# Fitting a minibinder to a Pyrodictiaceae creatininase family protein

A surface that mixes tryptophans with charged loops poses a problem of compromise. Nonpolar side chains gain from being covered, while charged ones resist losing their water unless a polar partner takes its place. The target here, a creatininase family protein from Pyrodictiaceae, offers such a surface to a helical minibinder of 92 residues. Every structure below is a computed model, so each effect on binding should be read as a prediction.

Target sequence: MPLQIACLQNCPGLLHPLDSIKRKWLLIPIGSFEDREDAPMALDTLIALEVCCRASTKCHAAILWPLGIGYSPKHRYSIELSPSTLRAAITSIVRSAREKIKVKVLLVDGHIGHKDIVWGVAEVEGASYVNVWELLMQEGYESWTKQVEFEKDFTTCLRDGNCDKIDPILDKLANNICNYIRRL

Starting binder: MARVVRFLLDRAIDELASMADGGVLFMTEKEAKMFINMAEEVLEEVKKLGDEEKTKKFEEIIEKLKEVLKNEDAEAIEKVLDELAEFRDSLE

Predicted complex (target, then binder):
Amino acid sequence: MPLQIACLQNCPGLLHPLDSIKRKWLLIPIGSFEDREDAPMALDTLIALEVCCRASTKCHAAILWPLGIGYSPKHRYSIELSPSTLRAAITSIVRSAREKIKVKVLLVDGHIGHKDIVWGVAEVEGASYVNVWELLMQEGYESWTKQVEFEKDFTTCLRDGNCDKIDPILDKLANNICNYIRRL
Amino acid sequence: MARVVRFLLDRAIDELASMADGGVLFMTEKEAKMFINMAEEVLEEVKKLGDEEKTKKFEEIIEKLKEVLKNEDAEAIEKVLDELAEFRDSLE
Repeated sequence: MPLQIACLQNCPGLLHPLDSIKRKWLLIPIGSFEDREDAPMALDTLIALEVCCRASTKCHAAILWPLGIGYSPKHRYSIELSPSTLRAAITSIVRSAREKIKVKVLLVDGHIGHKDIVWGVAEVEGASYVNVWELLMQEGYESWTKQVEFEKDFTTCLRDGNCDKIDPILDKLANNICNYIRRL
Repeated sequence: MARVVRFLLDRAIDELASMADGGVLFMTEKEAKMFINMAEEVLEEVKKLGDEEKTKKFEEIIEKLKEVLKNEDAEAIEKVLDELAEFRDSLE
């Protein structure tokens, strides 16, 4: 099955306003814009968005347009925010969602270098946080070699439509997100 | 192949950077041991490149990393991050 982000019609949580479908949760995909060898530069953002799309279908959650520029230290090619700017941006986004839209917020982070920044905002602002790579570790991707293989398999699916290796794990990640928010 | 090693080094850099943000080390002793084990797995991939000078350099970086994590020296972590990035970039 092709990635849901390849056609927005397959990602209804992104296209439907919260009030029209009474969604209680807003998933906020967060990533970066940094070099990853021959993979797309926004790979982590695309992964976070795809997992959110699959989760929104399974557990009827809304999705915000992704925050696809983050903090990318030591990357040769990146467009980035400073840690303080990233904290302020996420803080403002979470506050607006909770106060003006009246939804529960889950930050879905596709970038391992963000954990302390993004998780820290979630703790202060009363939002929830998951990191895609920590969810992957729970699913048996417990080494950097296996996580790099996941990145390569995602890129293959994105570019070539060969999704057999990546599709089952993306569904498991979406289920983990839905189980997480169901328990809250 | 050098590309695989560069991918793995990016993972290591991202992971270590997330633990040292703001000058504070957020790593338990168990997490530090796991991180070192993963870095030593990367060393095995570095050895496959067949460049003894590069292998020796990465072994030195691993020893520095062990010392930094043992002493919980967050300022020294920034220097190790620089060395990891320079090593990654040298594999072209």

The binder's first helix runs along the site, with helices 2 and 4 supplying contacts on its flanks. Each trial alters the running best, initially the starting binder, and is compared with it. All changes are made in the binder.

## The acidic loop and the ends of the binder

Trial 1 makes the change R3→Y, and predicted binding stays about the same. Near the start of helix 1, the binder's R3 lies against target E37 and forms a salt bridge with D38. Tyrosine gives up the bridge but stays on E37 and reaches target K152, while the binder's F7 shifts from E37 and K152 toward E151. New contacts may be offsetting lost ones, or the bridge may be worth little. The running best keeps R3.

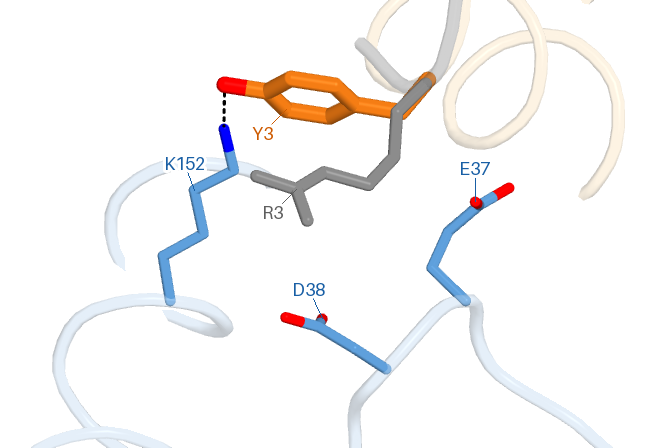
R3→Y beside target E37, D38 and K152, with the old side chain in gray, the new one in orange and the target's residues in blue. The close-ups each come from a single predicted structure, whose polar contacts are dashed; the description keeps to bonds found in a majority of the models.

With R3→V, trial 2 also leaves computed binding essentially level. Valine retains the contact with target E37 but neither pairs with D38 nor reaches K152. Since both a large and a small uncharged residue can replace the arginine, its salt bridge appears to contribute little, as is common for ion pairs exposed to water. Valine is not adopted.

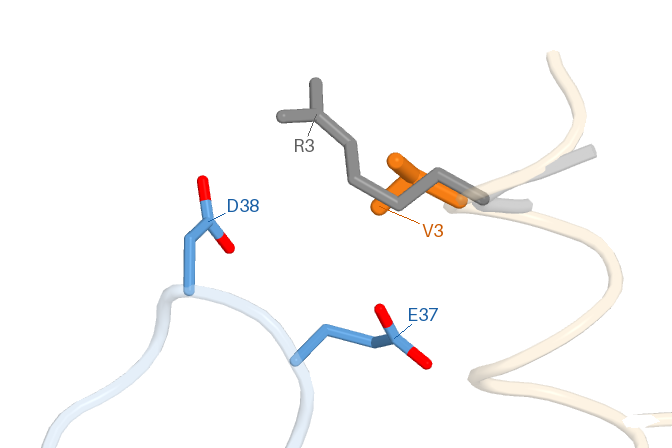
R3→V with target E37 and D38.

In trial 3, E92→D makes no real difference to predicted affinity. This is the binder's last residue, and neither acid holds a steady contact with the target. Removing a methylene preserves the charge and gives the interface little to respond to. The starting binder remains the running best.

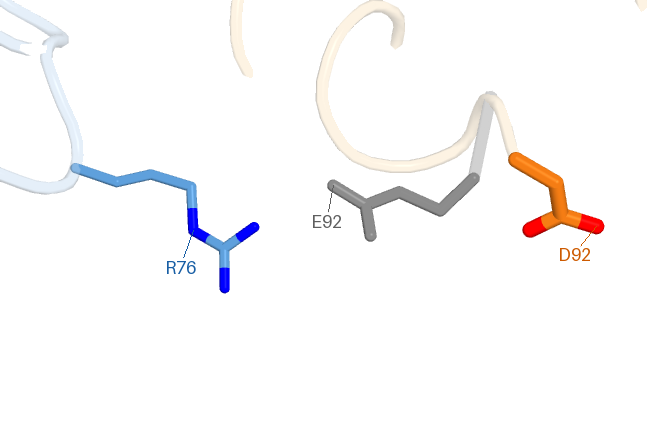
E92→D with target R76.

## Around target I112, D116 and W144

Trial 4 tests E15→L, and the modelled interaction is about as strong as before. The binder's E15, midway along helix 1, only grazes target I112 and W144. Leucine settles against target G113 and the pose shifts: the binder's R3 gains V148 and K152, while its F7 exchanges R36 and E37 for W133. The contacts are rearranged without a net gain, and E15 stays.

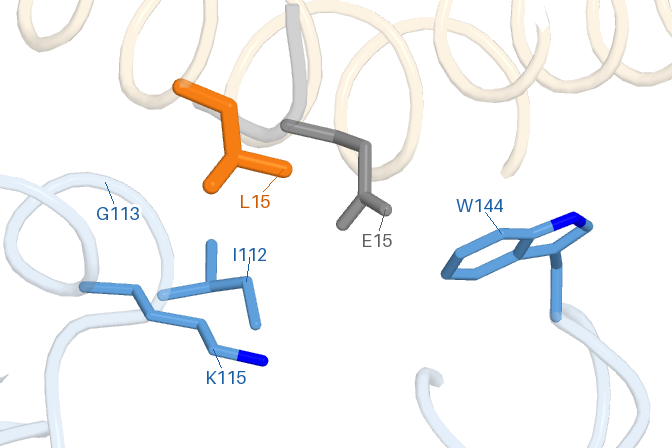
E15→L among target I112, G113, K115 and W144.

The calculation is indifferent to F26→L in trial 5. In the loop after helix 1, the binder's F26 rests against target D116, whereas leucine finds no lasting partner. A phenyl ring offers a carboxylate only weak interactions, which may explain why this contact is dispensable. The change is set aside.

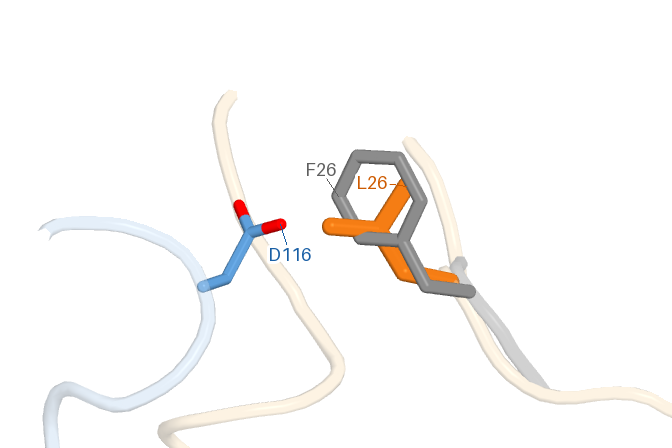
F26→L near target D116.

Trial 6 combines L8→Y/F35→W, with little change in predicted binding. The binder's L8 on helix 1 and F35 on helix 2 both meet target W144, and L8 also touches T145. Tyrosine keeps only W144, the new tryptophan has no steady target contact, and the binder's R11 loses its salt bridge to target E151. Enlarging both side chains thus brings no better grip on W144, although their separate effects are unknown. Neither is kept.

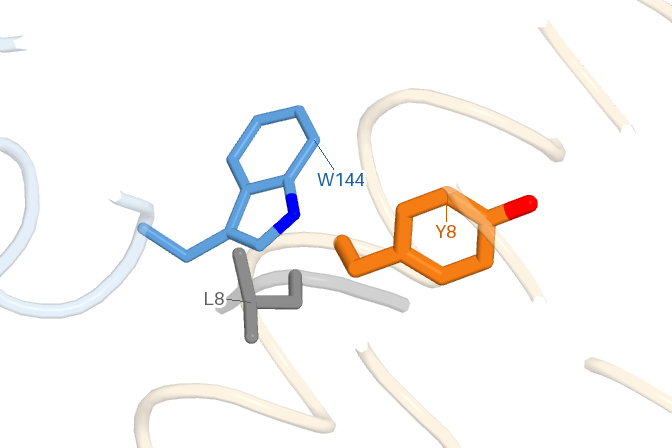
L8→Y beside target W144, with the old binder laid onto the new pose.

Trial 7 introduces S18→R, and predicted binding is much stronger. The binder's S18, toward the far end of helix 1, is too short to do more than brush target I112, G113, K115 and D116. Arginine extends along G113, K115 and D116, and the binder's D21 moves from target I117 onto Y71. Greater reach and a positive charge near D116 plausibly outweigh the repulsion from K115. This design becomes the running best.

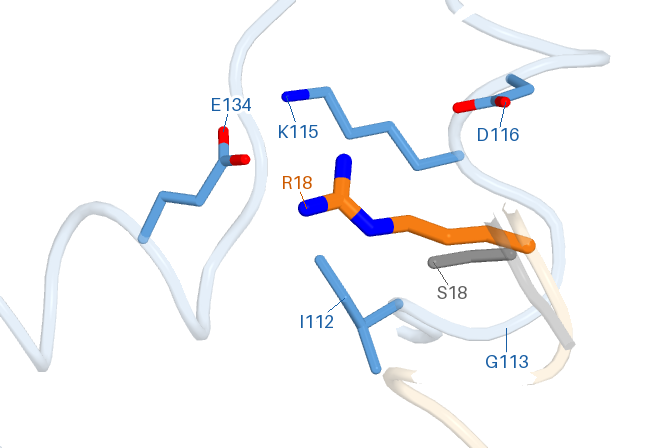
S18→R with target I112, G113, K115, D116 and E134.

## Helix 1 from the tryptophan patch to Y71

In trial 8, R11→F sends computed binding sharply down. The binder's R11 on helix 1 lays its aliphatic stem over target W133, W144 and V148, while its polar end hydrogen bonds to Q147 and pairs with E151. Phenylalanine touches all these residues and removes a like charge near target R36, but it can make neither polar bond. The binder's F7, one turn away, also loses contact with E151. In this setting the ring apparently fails to repay what is lost, so R11 is retained.

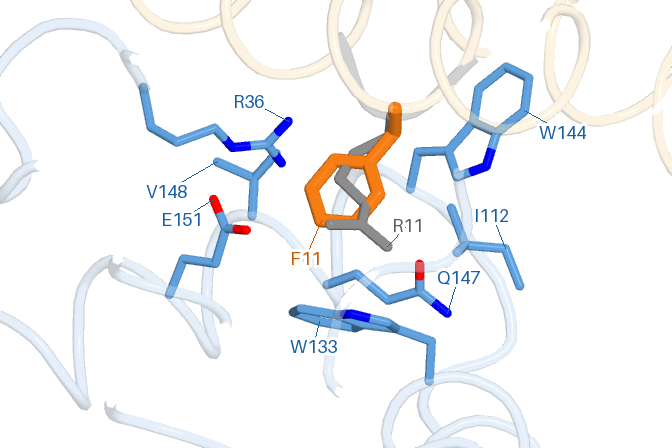
R11→F among target R36, I112, W133, W144, Q147, V148 and E151.

Predicted affinity holds roughly steady in trial 9, which pairs A20→V/D21→G. At the end of helix 1, the binder's A20 has no steady target contact, while its D21 lies against target Y71 and hydrogen bonds to it. Valine only skims Y71, and glycine gives up the bond. That hydrogen bond seems inessential, at least with valine next door. The running best is unchanged.

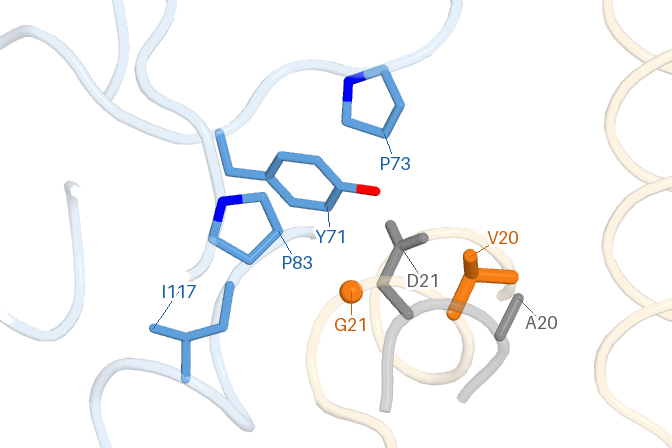
A20→V/D21→G near target Y71, P73, P83 and I117.

Trial 10 makes F7→M/R11→F, and predicted affinity is higher. The binder's F7 had touched target E37, V148, E151 and K152. Methionine keeps E37 and V148, adds R36, and hydrogen bonds to R36 through its backbone. The binder's F11 now reaches R36 as well as W133, W144, Q147, V148 and E151, and the salt bridge to R36 passes from binder D14 to D10.

The same R11→F is strongly disfavored by the calculation in trial 8, so its effect depends on its neighbor. A reasonable inference is that two rigid rings one turn apart seat poorly here, whereas flexible methionine accommodates F11. Methionine is not tested beside R11, so its value alone is unknown. Both changes enter the running best.

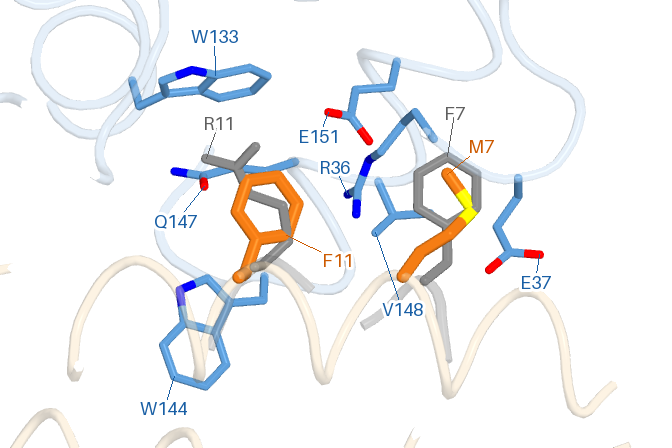
F7→M/R11→F with target R36, E37, W133, W144, Q147, V148 and E151.

With L8→A in trial 11, the modelled interaction gets stronger. The binder's L8 touches target W144, T145 and V148, and alanine keeps only W144. Farther along, however, binder V24 gains a backbone hydrogen bond to target D116, L25 meets K115, and R18 trades K115 for G113. Binder E78 loses its salt bridge to target K74.

The local contacts do not explain the gain. A small, helix-favoring residue may let the binder settle better beside M7 and F11, although the tolerance of tyrosine in trial 6 argues against a general ban on bulk here. A8 joins the running best.

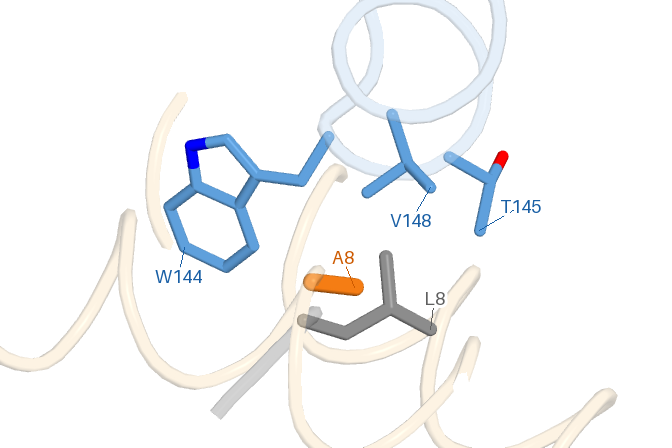
L8→A against target W144, T145 and V148.

Trial 12 takes A20→V on its own, and computed binding hardly moves. Neither residue makes a steady target contact from this end of helix 1, so the extra methyl groups have no target surface to cover. Binder R3 loses its bridge to target D38 and V24 its bond to D116, suggesting that neither is decisive. Alanine stays.

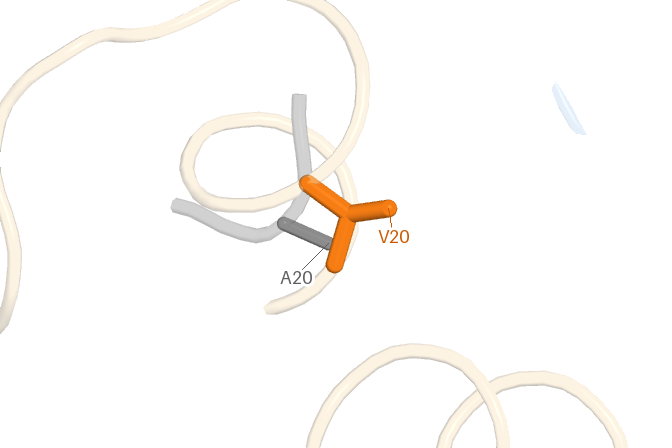
A20→V, with no target residue close enough to be drawn.

Trial 13 makes the reversal M7→F, and predicted binding is far weaker. Phenylalanine touches the same target residues as methionine, R36, E37 and V148, but the backbone hydrogen bond to R36 disappears. Binder A17 also loses target P73. This single change isolates the value of methionine alongside F11 and agrees with trial 8. The ring probably keeps the main chain from sitting as well against the target loop. The running best retains M7.

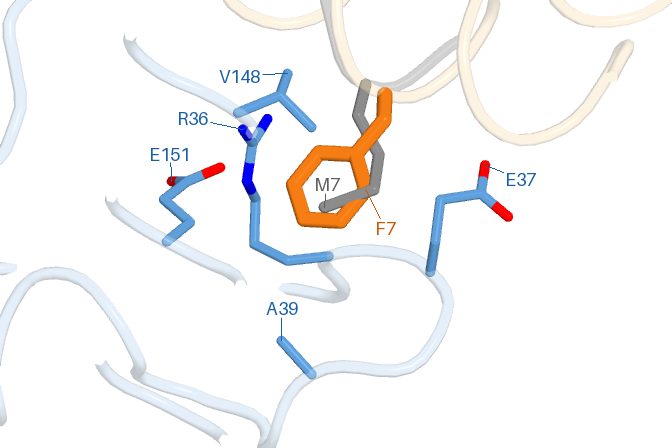
M7→F with target R36, E37, A39, V148 and E151.

## The flanking helices and the I112 edge

The pair A39→G/R88→L, in trial 14, is strongly disfavored by the calculation. On helix 2, the binder's position 39 only brushes target W144 as either alanine or glycine. On helix 4, its R88 hydrogen bonds to the backbone of target K74, whereas leucine makes no steady contact. Binder R18, D21 and V24 also lose contacts with target G113, Y71 and D116, respectively. Loss of the arginine's anchor is a plausible cause, but glycine can also destabilize a helix, and the two effects are not separated. Both changes are dropped.

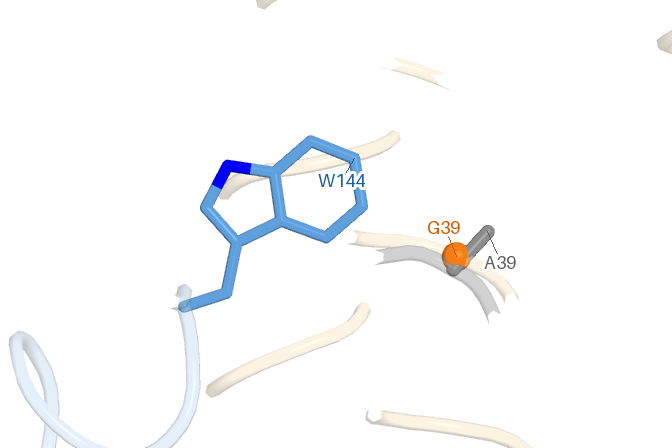
A39→G beside target W144.

In trial 15, A39→G/L81→Y gives lower predicted affinity. Tyrosine on the binder's helix 4 lies against target K74 just as leucine does, so the larger ring gains no new partner. Binder M38, next to the glycine, loses target M137. Because this trial and the previous one share A39→G, a loosened helix 2 is a possible common cause, though glycine is never tested alone. The running best stands.

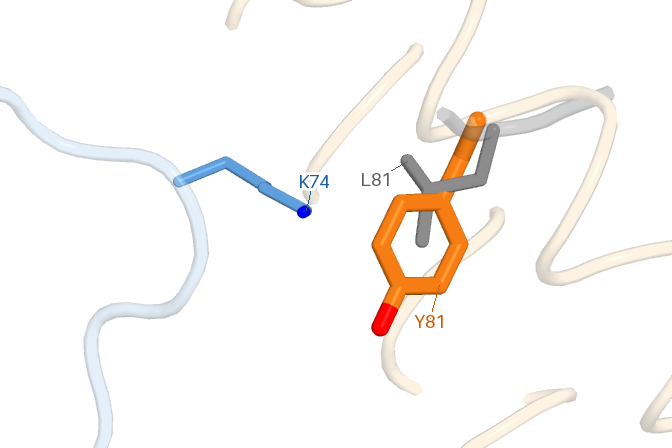
L81→Y beside target K74.

Trial 16 makes E15→F, and the modelled interaction gets weaker. In the running best, the binder's E15 on helix 1 rests on target I112, and phenylalanine does the same. The losses lie farther along, where binder V24 and L25 give up their backbone hydrogen bonds to target D116 and L25 leaves K115. The ring may disturb the seating of this end of the binder. As with leucine in trial 4, added hydrophobicity brings no predicted benefit, and E15 is kept.

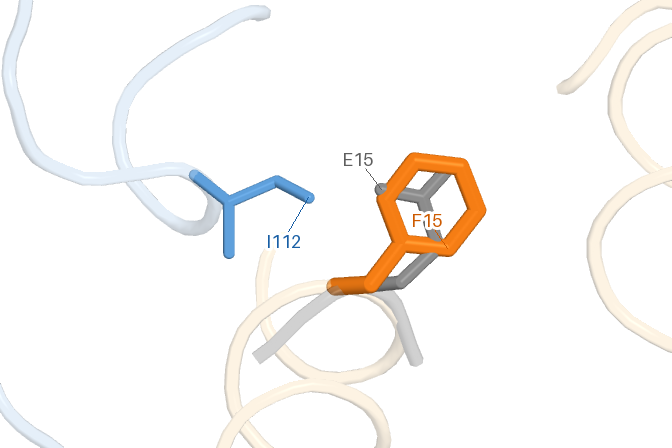
E15→F against target I112.

## The assembled interface

The best design overall is the one from trial 11, carrying F7→M/L8→A/R11→F/S18→R. Its predicted binding is much stronger than that of the starting binder, and its interface is modelled with confidence. In this model, the binder's R18 forms a salt bridge with target D116.

Final binder: MARVVRMALDFAIDELARMADGGVLFMTEKEAKMFINMAEEVLEEVKKLGDEEKTKKFEEIIEKLKEVLKNEDAEAIEKVLDELAEFRDSLE

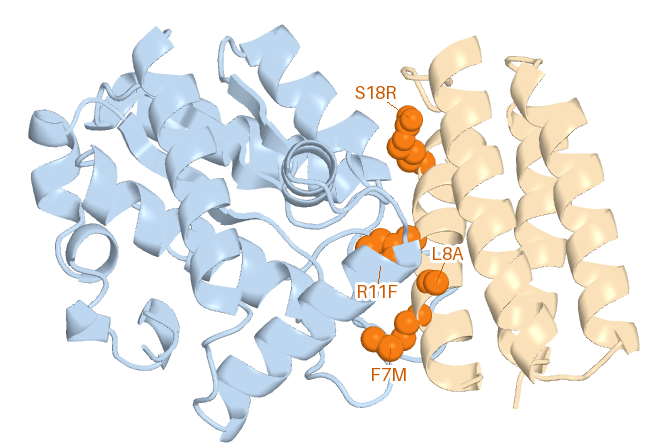
The whole final complex, with the target in pale blue, the binder in pale orange and the side chains that differ from the start as orange spheres.

## What this target wants from a binder

The predictions favor an interface carried by helix 1. At binder position 18, they favor a long, positive side chain reaching target G113 and D116. At position 11, they favor phenylalanine over target W133, W144 and V148, but only together with flexible methionine at position 7, whose backbone bonds to target R36. Beside this pair, small alanine is preferred to leucine at position 8.

On the flanks, the models support keeping binder A39, L81 and R88, the last two of which engage target K74, although that evidence comes from paired changes. Positions 3, 20, 26 and 92 tolerate the replacements tried and offer no predicted gain.

The predictions argue against phenylalanine at both 7 and 11, against phenylalanine at 15 and, less certainly, against glycine at 39. On this surface they favor side chains that fit with their neighbors and preserve backbone hydrogen bonds over added hydrophobic bulk alone.